# Nanobody substitutions against a phage antirepressor

The target is a phage antirepressor KilAC domain-containing protein from Lactococcus.

Target sequence: MLESPDDILITQIAQDYGFSAVKFNRILNELRIQQKVNKQWVLYSRYMGKGYIGSRTQNYVDSKGQERTSITTTWKQKGRKFLYETLKKHGYLPLVEQDDLAS

Starting nanobody, numbered sequentially along the chain: EVQLVESGGGLVRAGGSLRLSCAASLRIFSGRNYTVGWFRQDPGKEREFVAAITWRYGYTSYPDSVKGRFTISKDNARNAVYLQMNNLKPEDTAVYYCAVGRGLLREAEDVKYWGQGTQVTVSS

Backbone model:
């Protein structure tokens, strides 16, 4: 069985650009792609419902033995293409695409 | 190496204007996805973002402290970037640095290459 890596976390995308997740989320906020609502990053409404993101739910037992649920935003291939094109317009490229300036 | 040459600094009275220029010594901007901008620095302080323009797409940005007074522009043929500074105030006094980097160019750590700096002094 091969699992498709179509849905990935923001941390993984940030790493492609050479950023921490904290910095990458701030960049997306400055570009008005996402905003922080109740301590969670959510897309601005104009980008909702376009197939850009999904959710991943994980159940776990905390240090007190209680069952808890965590919900993590994932980025689908369509959303990653949107981020790439938008970031490119504003001067950002993934590390593998960056040129050195003439030495 | 990229070499950035600033010019246009000087002494001006409050309310006056200056135009700073930054020219690259190499053919580095053609087809490349870089951002060019200006930072400024008071002695003993960190460099502060002033203006940026994305080379390929021409998006500009400014902090509130200079918005409406400063305008960044580029000249593709001369491989140059300009900062028009109007209605200057004494608090605009600083060394101004041309900067090249990637992305939004908001922090000094985003900068790959710096110019030598040019002094702007605004007297009251």
């Amino acid at each position: 069985m091969l699992e498709s890596p179509d849905d990935i976390l923001i941390t993984q995308i940030a790493q492609d650009y050479g950023f921490s997740a904290v910095k990458f989320n701030r960049i997306l906020n400055e570009l008005r792609i996402q905003q922080k609502v109740n301590k969670q990053w959510v897309l601005y409404s104009r980008y909702m419902g376009k197939g850009y993101i999904g959710s991943r739910t994980q159940n776990y037992v905390d240090s007190k033995g209680q069952e808890r649920t965590s919900i993590t935003t994932t980025w689908k291939q369509k959303g990653r293409k949107f981020l790439y094109e938008t970031l490119k317009k504003h001067g950002y490229l993934p590390l593998v695409e960056q040129d050195d300036l003439a030495s | 190496e990229v070499q950035l040459v600033e010019s246009g600094g000087g002494l001006v009275r409050a309310g006056g204007s200056l135009r700073l220029s930054c020219a690259a010594s190499l053919r580095i901007f053609s087809g490349r996805n870089y951002t060019v901008g200006w930072f400024r620095q008071d002695p003993g302080k960190e460099r502060e973002f002033v203006a940026a323009i994305t080379w390929r797409y021409g998006y500009t940005s400014y902090p509130d402290s200079v918005k409406g007074r400063f305008t960044i522009s580029k000249d593709n043929a001369r491989n140059a970037v300009y900062l028009q500074m109007n209605n200057l105030k004494p608090e605009d006094t600083a060394v101004y640095y041309c900067a090249v980097g990637r992305g939004l160019l908001r922090e000094a750590e985003d900068v790959k290459y710096w110019g030598q700096g040019t002094q702007v002094t605004v007297s009251s």

Nothing here is measured; every structure and every effect on binding is predicted.

## Round 1: N33V

In which direction does N33V move predicted binding?

Result: Upward; predicted binding improves.

In the binder's CDR1, N33 hydrogen-bonds to the backbone of target K88 and rests against G91 and L93. Valine gives up the bond but touches all three, which suggests that nonpolar fit matters more here. This variant becomes the parent sequence.

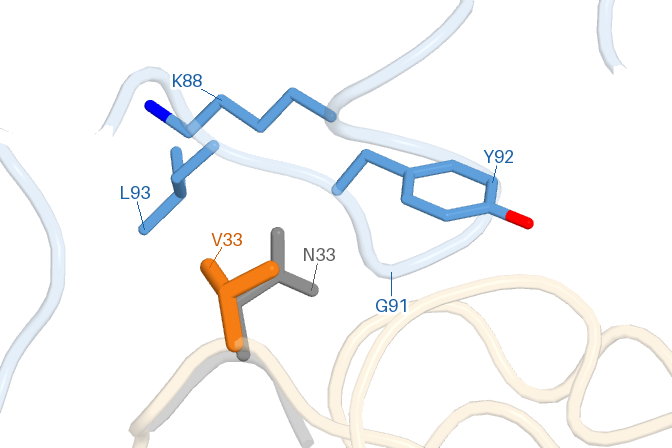
N33V beside target K88, G91, Y92 and L93, with the old side chain gray, the new one orange and target residues blue. In every panel, a dashed line is a polar contact in that particular model; the discussion ignores those that don't recur across predictions.

## Round 2: Y34F + Y57F

Does Y34F + Y57F make the binder stick better?

Result: Yes, modelled binding improves.

Both rings keep their partners: target L101 for position 34 in CDR1, and target K89 for position 57 in CDR2. Binder R32 also gains contact with L101. The hydroxyls appear dispensable, though neither substitution can be credited alone. Both are carried forward.

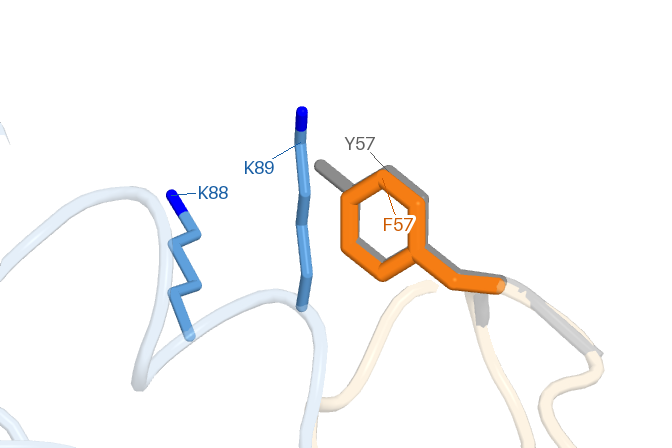
Y57F beside target K88 and K89.

## Round 3: Y113F

Would Y113F outcompete the parent sequence for the target?

Result: Plausibly not; they are predicted to be evenly matched.

In CDR3, phenylalanine keeps tyrosine's contact with target L101 and also reaches A102. Neither the lost hydroxyl nor the added contact seems to matter much. The parent sequence keeps Y113.

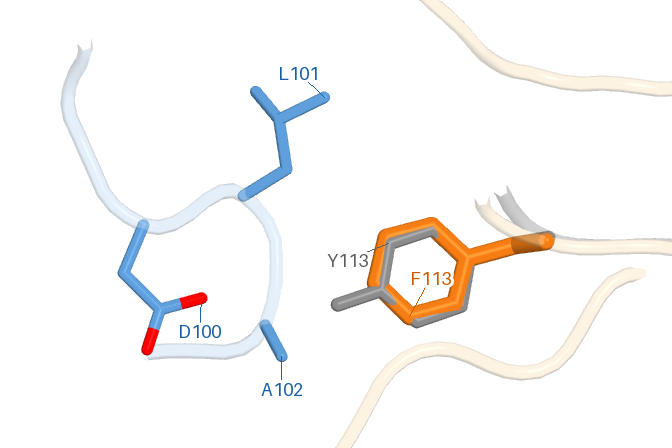
Y113F near target D100, L101 and A102.

## Round 4: I28N + K112N

Would swapping the parent sequence for I28N + K112N improve binding?

Result: Yes, a predicted improvement.

Position 28 in CDR1 has no stable target contact before or after. In CDR3, K112 only grazes target L101, whereas asparagine settles against it. A shorter, uncharged side chain may suit that leucine better, but its effect is not isolated. Both substitutions join the parent sequence.

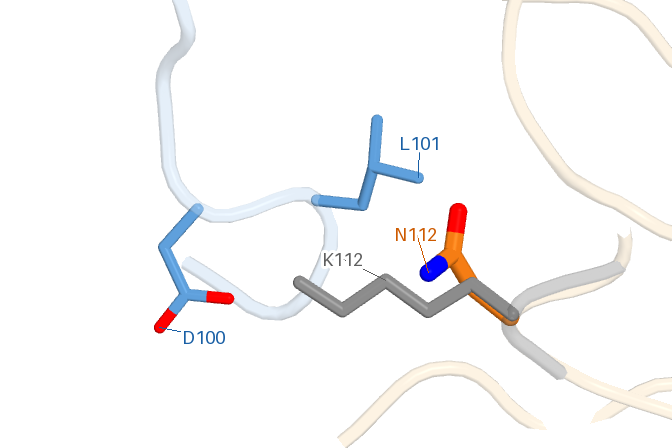
K112N beside target D100 and L101.

## Round 5: R102V + E109D

Which way does R102V + E109D shift binding?

Result: Downward; computed binding deteriorates.

In CDR3, R102 lies against target Q98 and L101 and holds D99 through a salt bridge and a hydrogen bond to its backbone. Valine loses all this and merely brushes target G91 and Y92. Shortening binder E109 removes its salt bridge to target K23.

Binder R32 also loses its bridge to target D99, and binder N112 its packing against L101. Lost reach at either substituted position could explain the decline. Neither substitution is kept.

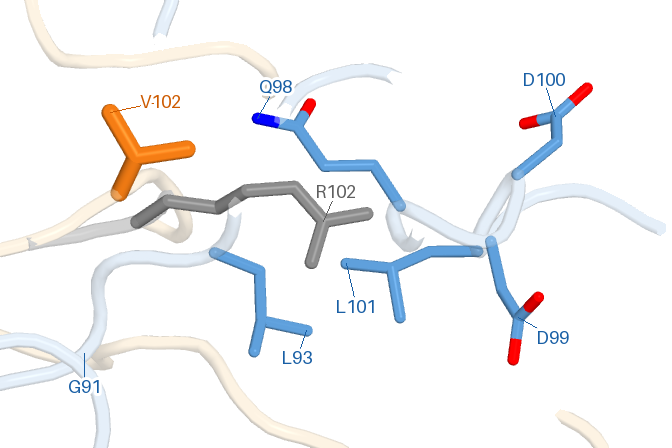
R102V among target G91, L93, Q98, D99, D100 and L101.

## Round 6: F34W

Does F34W give the binder a better grip?

Result: No, predicted binding is far worse.

Tryptophan still touches target L101, but binder R102 loses contact with that leucine and gains a hydrogen bond to target Q98. The larger ring may crowd the side chains gathered around L101. F34 stays.

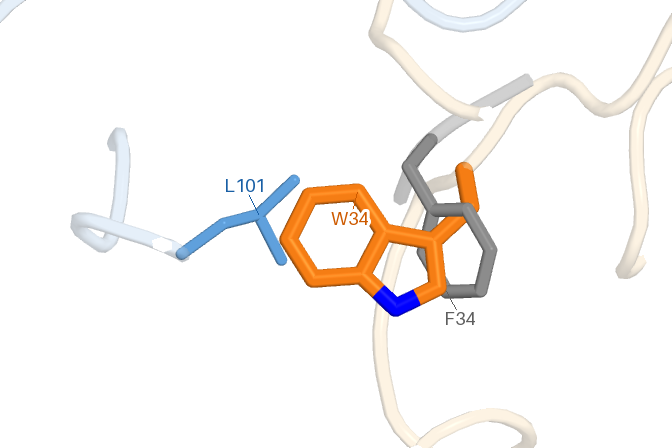
F34W beside target L101.

## Round 7: R32K + F34R

Would R32K + F34R beat the parent sequence to the target?

Result: No, it is predicted to lose by a wide margin.

Lysine preserves R32's salt bridge to target D99, but loses its packing against L101 and its hydrogen bonds to the D100 and S103 backbones. Binder R34 still touches L101, bonds to its backbone and adds a bridge to D99.

These gains apparently cannot replace arginine's branched hydrogen-bonding group at 32, the nonpolar ring at 34, or both. The pair is dropped.

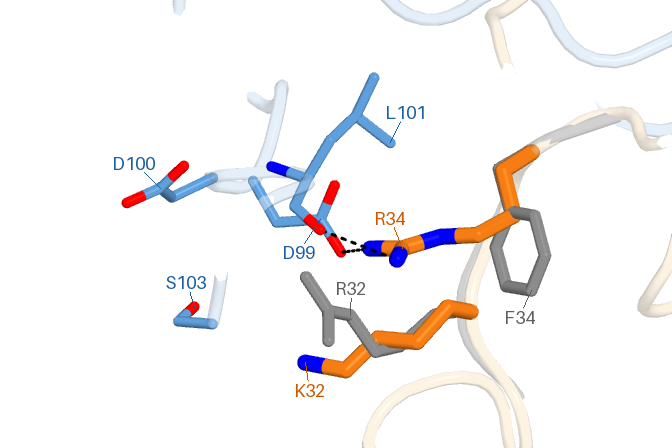
R32K + F34R with target D99, D100, L101 and S103.

## Round 8: R106Q

Would switching to R106Q be an improvement?

Result: No, it is predicted to be a lateral change.

Glutamine in CDR3 stays against target E30 but gives up the salt bridge, while binder R102 gains a hydrogen bond to target Q98. The bridge may be worth little, or the new bond may offset its loss. R106 remains.

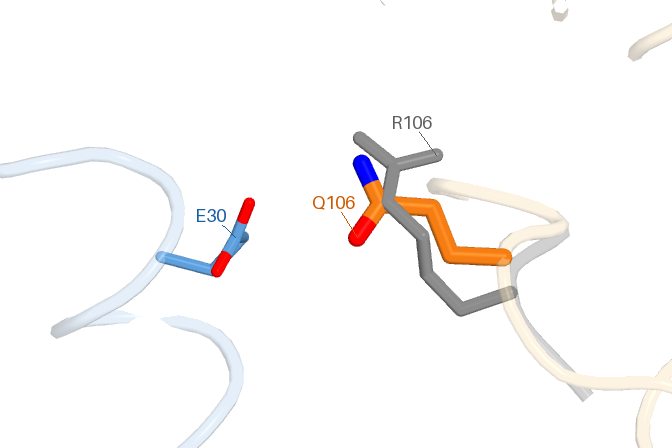
R106Q beside target E30.

## Round 9: F29I + F34W

In which direction does binding move with F29I + F34W?

Result: Steeply downward in the prediction.

Neither residue at CDR1 position 29 holds a lasting target contact. W34 again touches target L101. Binder R102 gains a bond to target Q98 but loses its links to D99, and framework V2 leaves target A102. Since F34W alone also fares far worse, tryptophan is the likely cause. Neither substitution is kept.

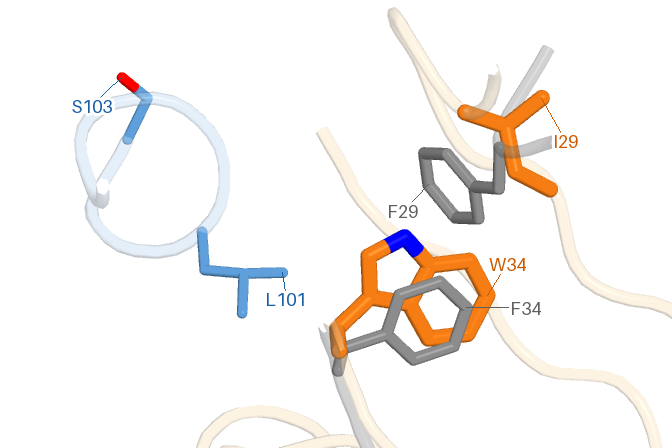
F29I + F34W with target L101 and S103.

## Round 10: F29M + G31T

Does F29M + G31T help the binder stick?

Result: Yes, binding is predicted to improve.

Neither CDR1 position makes steady contact with the target before or after, so contacts do not explain the gain. An effect on loop shape is one possibility. Both substitutions enter the parent sequence.

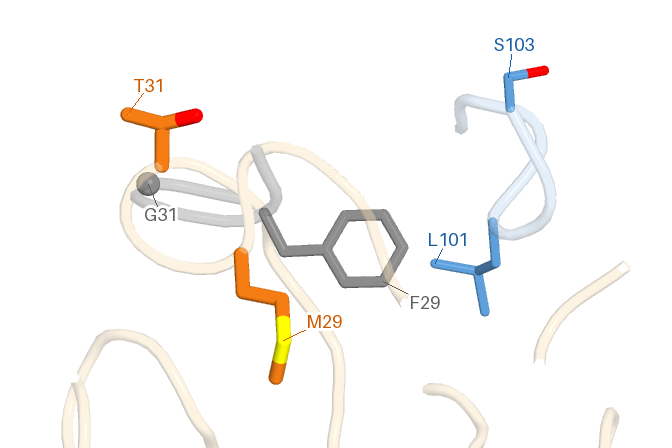
F29M + G31T with target L101 and S103.

## Round 11: R102H

Would R102H outcompete the parent sequence?

Result: No, it is expected to lose.

Histidine preserves the packing against target Q98 and L101, but not the salt bridge or backbone hydrogen bond to D99. New contacts from binder L104 to target I27 and binder E107 to target R26 do not compensate. Arginine's length and charge seem to matter, consistent with round 5. R102 stays.

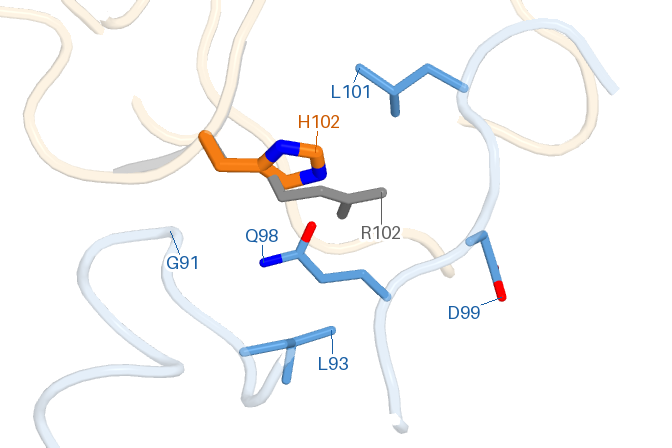
R102H among target G91, L93, Q98, D99 and L101.

## Round 12: V33G + Y59I

Would trading the parent sequence for V33G + Y59I improve binding?

Result: No, a large predicted setback.

In the parent sequence, V33 meets target K88, G91 and L93, while Y59 in CDR2 lies against target K89 and H90. The variant cannot be placed reliably on the target, so its contacts are unknown. Removing either packing surface could be responsible. The pair is discarded.

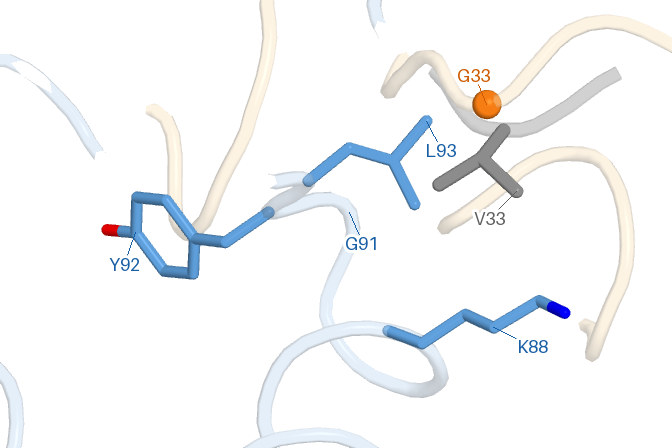
V33G with target K88, G91, Y92 and L93.

## Round 13: V33S

Which way does V33S move binding?

Result: Downward; modelled binding deteriorates sharply.

Serine hydrogen-bonds to the backbone of target K88, as asparagine does, but retains packing only with L93. Binder L26 and F34 lose target L101, and binder F57 loses K88, although binder L104 gains target I27. Again, a polar bond seems a poor exchange for nonpolar fit. V33 stays.

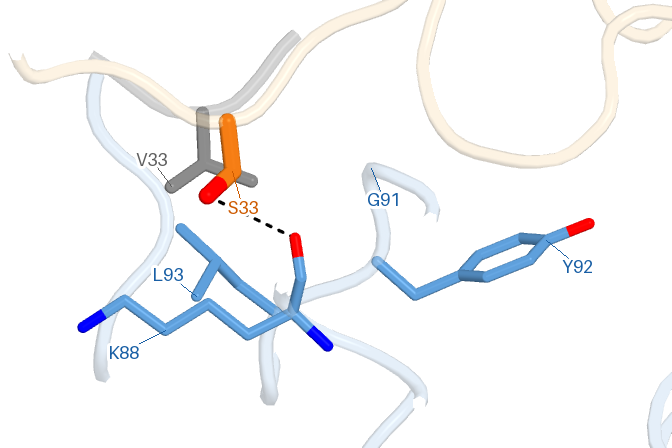
V33S beside target K88, G91, Y92 and L93.

## Round 14: R27K + Y113L

Does R27K + Y113L make the binder hold tighter?

Result: No, predicted binding stays roughly where it is.

Either residue at CDR1 position 27 only skims target S103. Binder L113 keeps contact with target L101 and adds A102, while binder L26 loses its contact with L101 and binder R32 its bond to that backbone. Position 113 appears not to need a ring. The parent sequence is unchanged.

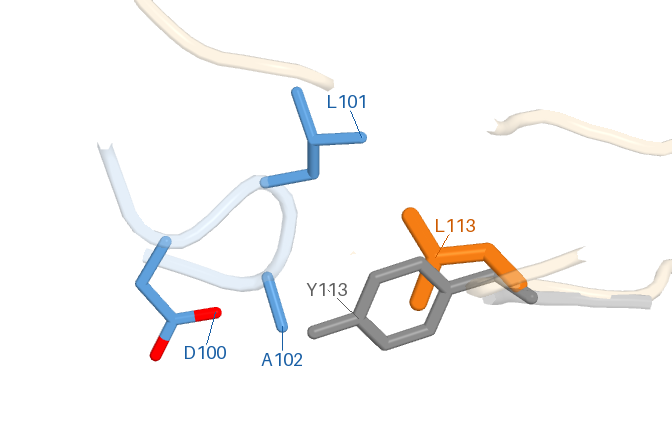
Y113L near target D100, L101 and A102.

## Round 15: Y59W + G103L

Would Y59W + G103L win out over the parent sequence?

Result: No, it is predicted to lose heavily.

G103 in CDR3 forms a backbone-to-backbone hydrogen bond with target G91, a close approach that a side chain might obstruct. Tryptophan might also overfill Y59's place against target K89 and H90. No dependable bound arrangement emerges, so the two explanations cannot be separated. Neither substitution is kept.

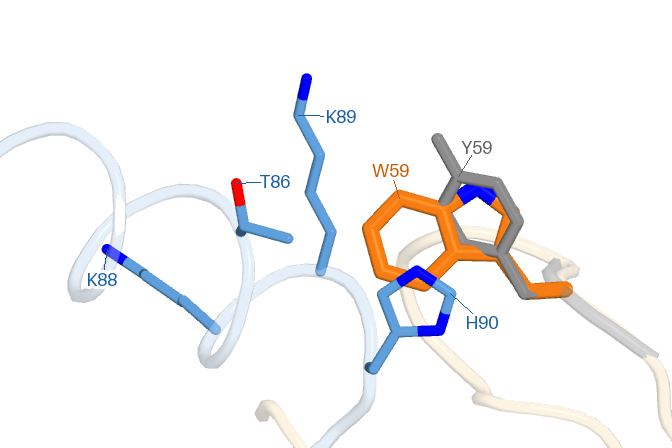
Y59W laid onto the earlier design's pose, with target T86, K88, K89 and H90.

## Round 16: R102T + G103K

Would adopting R102T + G103K improve the binder?

Result: No, a major computed setback.

The variant's position on the target is too uncertain to assign contacts. Threonine lacks the reach and charge that R102 brings to target D99, and lysine may disturb G103's backbone bond to target G91. Both variants that replace this glycine fare far worse, but each carries another substitution. The parent sequence stands.

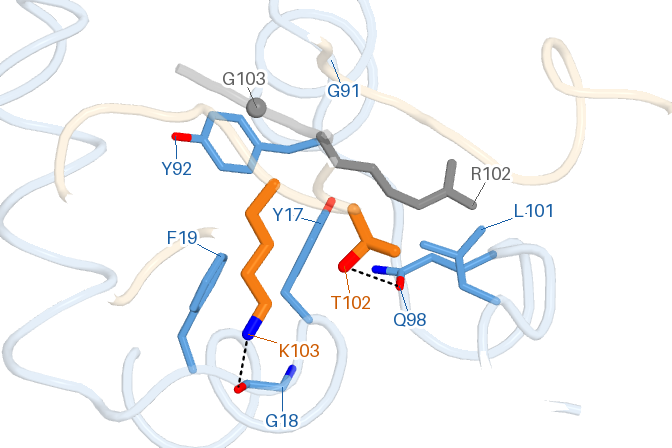
R102T + G103K with target Y17, G18, F19, G91, Y92, Q98 and L101.

## Round 17: V33T + V100F

In which direction does V33T + V100F take binding?

Result: Downward; predicted binding is far weaker.

Threonine resembles valine in shape but adds a hydroxyl. It keeps target G91 and L93 and loses K88. In CDR3, F100 presses against target L101, which V100 hardly reaches. Meanwhile binder R32 loses its hold on L101, and binder V2 leaves target A102. Polarity at 33, crowding at 100 or both may be responsible. Neither is carried forward.

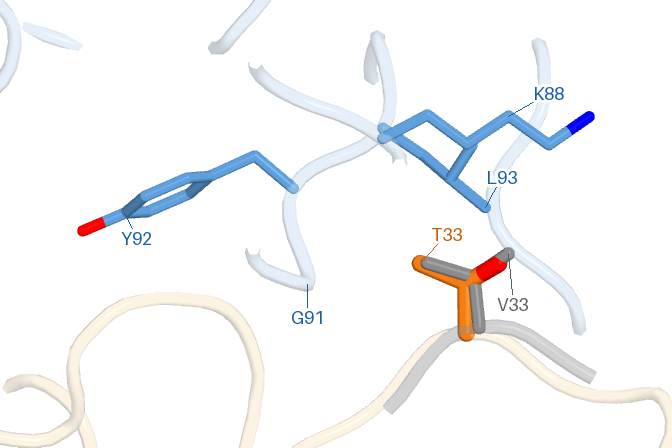
V33T beside target K88, G91, Y92 and L93.

## Round 18: T54P + Y113R

Does T54P + Y113R make the binder stick better?

Result: No, modelled binding is much worse.

T54 in CDR2 hydrogen-bonds to the backbone of target K89 and touches H90. Proline, which cannot donate a hydrogen bond, makes no lasting contact. Binder R113 exchanges packing against target L101 for a bond to the A102 backbone, and binder R32 loses its links to target L101 and S103. Either substitution could be costly, and both are dropped.

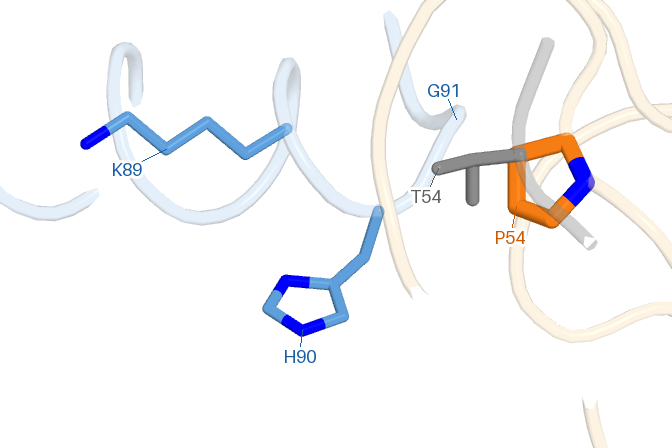
T54P near target K89, H90 and G91.

## The final design

The best design overall comes from round 10 and carries I28N + F29M + G31T + N33V + Y34F + Y57F + K112N. It is predicted to bind far better than the starting nanobody, with moderate confidence in the modelled interface.

Final sequence: EVQLVESGGGLVRAGGSLRLSCAASLRNMSTRVFTVGWFRQDPGKEREFVAAITWRFGYTSYPDSVKGRFTISKDNARNAVYLQMNNLKPEDTAVYYCAVGRGLLREAEDVNYWGQGTQVTVSS

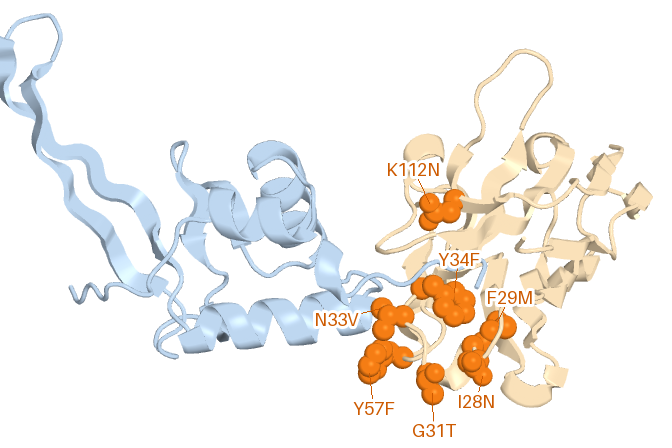
The final complex, with the target pale blue, the binder pale orange and side chains that differ from the start as orange spheres.

## What this target wants from a binder

Around target L101, the predictions favor nonpolar contact without excess bulk. Phenylalanine suits binder position 34, while tyrosine, phenylalanine and leucine all appear acceptable at 113. For target D99 and the nearby backbone, they favor arginine at binder position 102 and probably at 32.

Along target K88 to L93, they favor a compact, nonpolar valine at binder position 33. Keeping binder T54, Y59 and G103 also looks prudent, though that evidence comes from paired substitutions. The charge at binder position 106 seems optional.

The predictions argue most directly against tryptophan at 34, serine at 33 and histidine at 102. Less directly, they disfavor bulk at 100 or 103, proline at 54 and arginine at 34 or 113.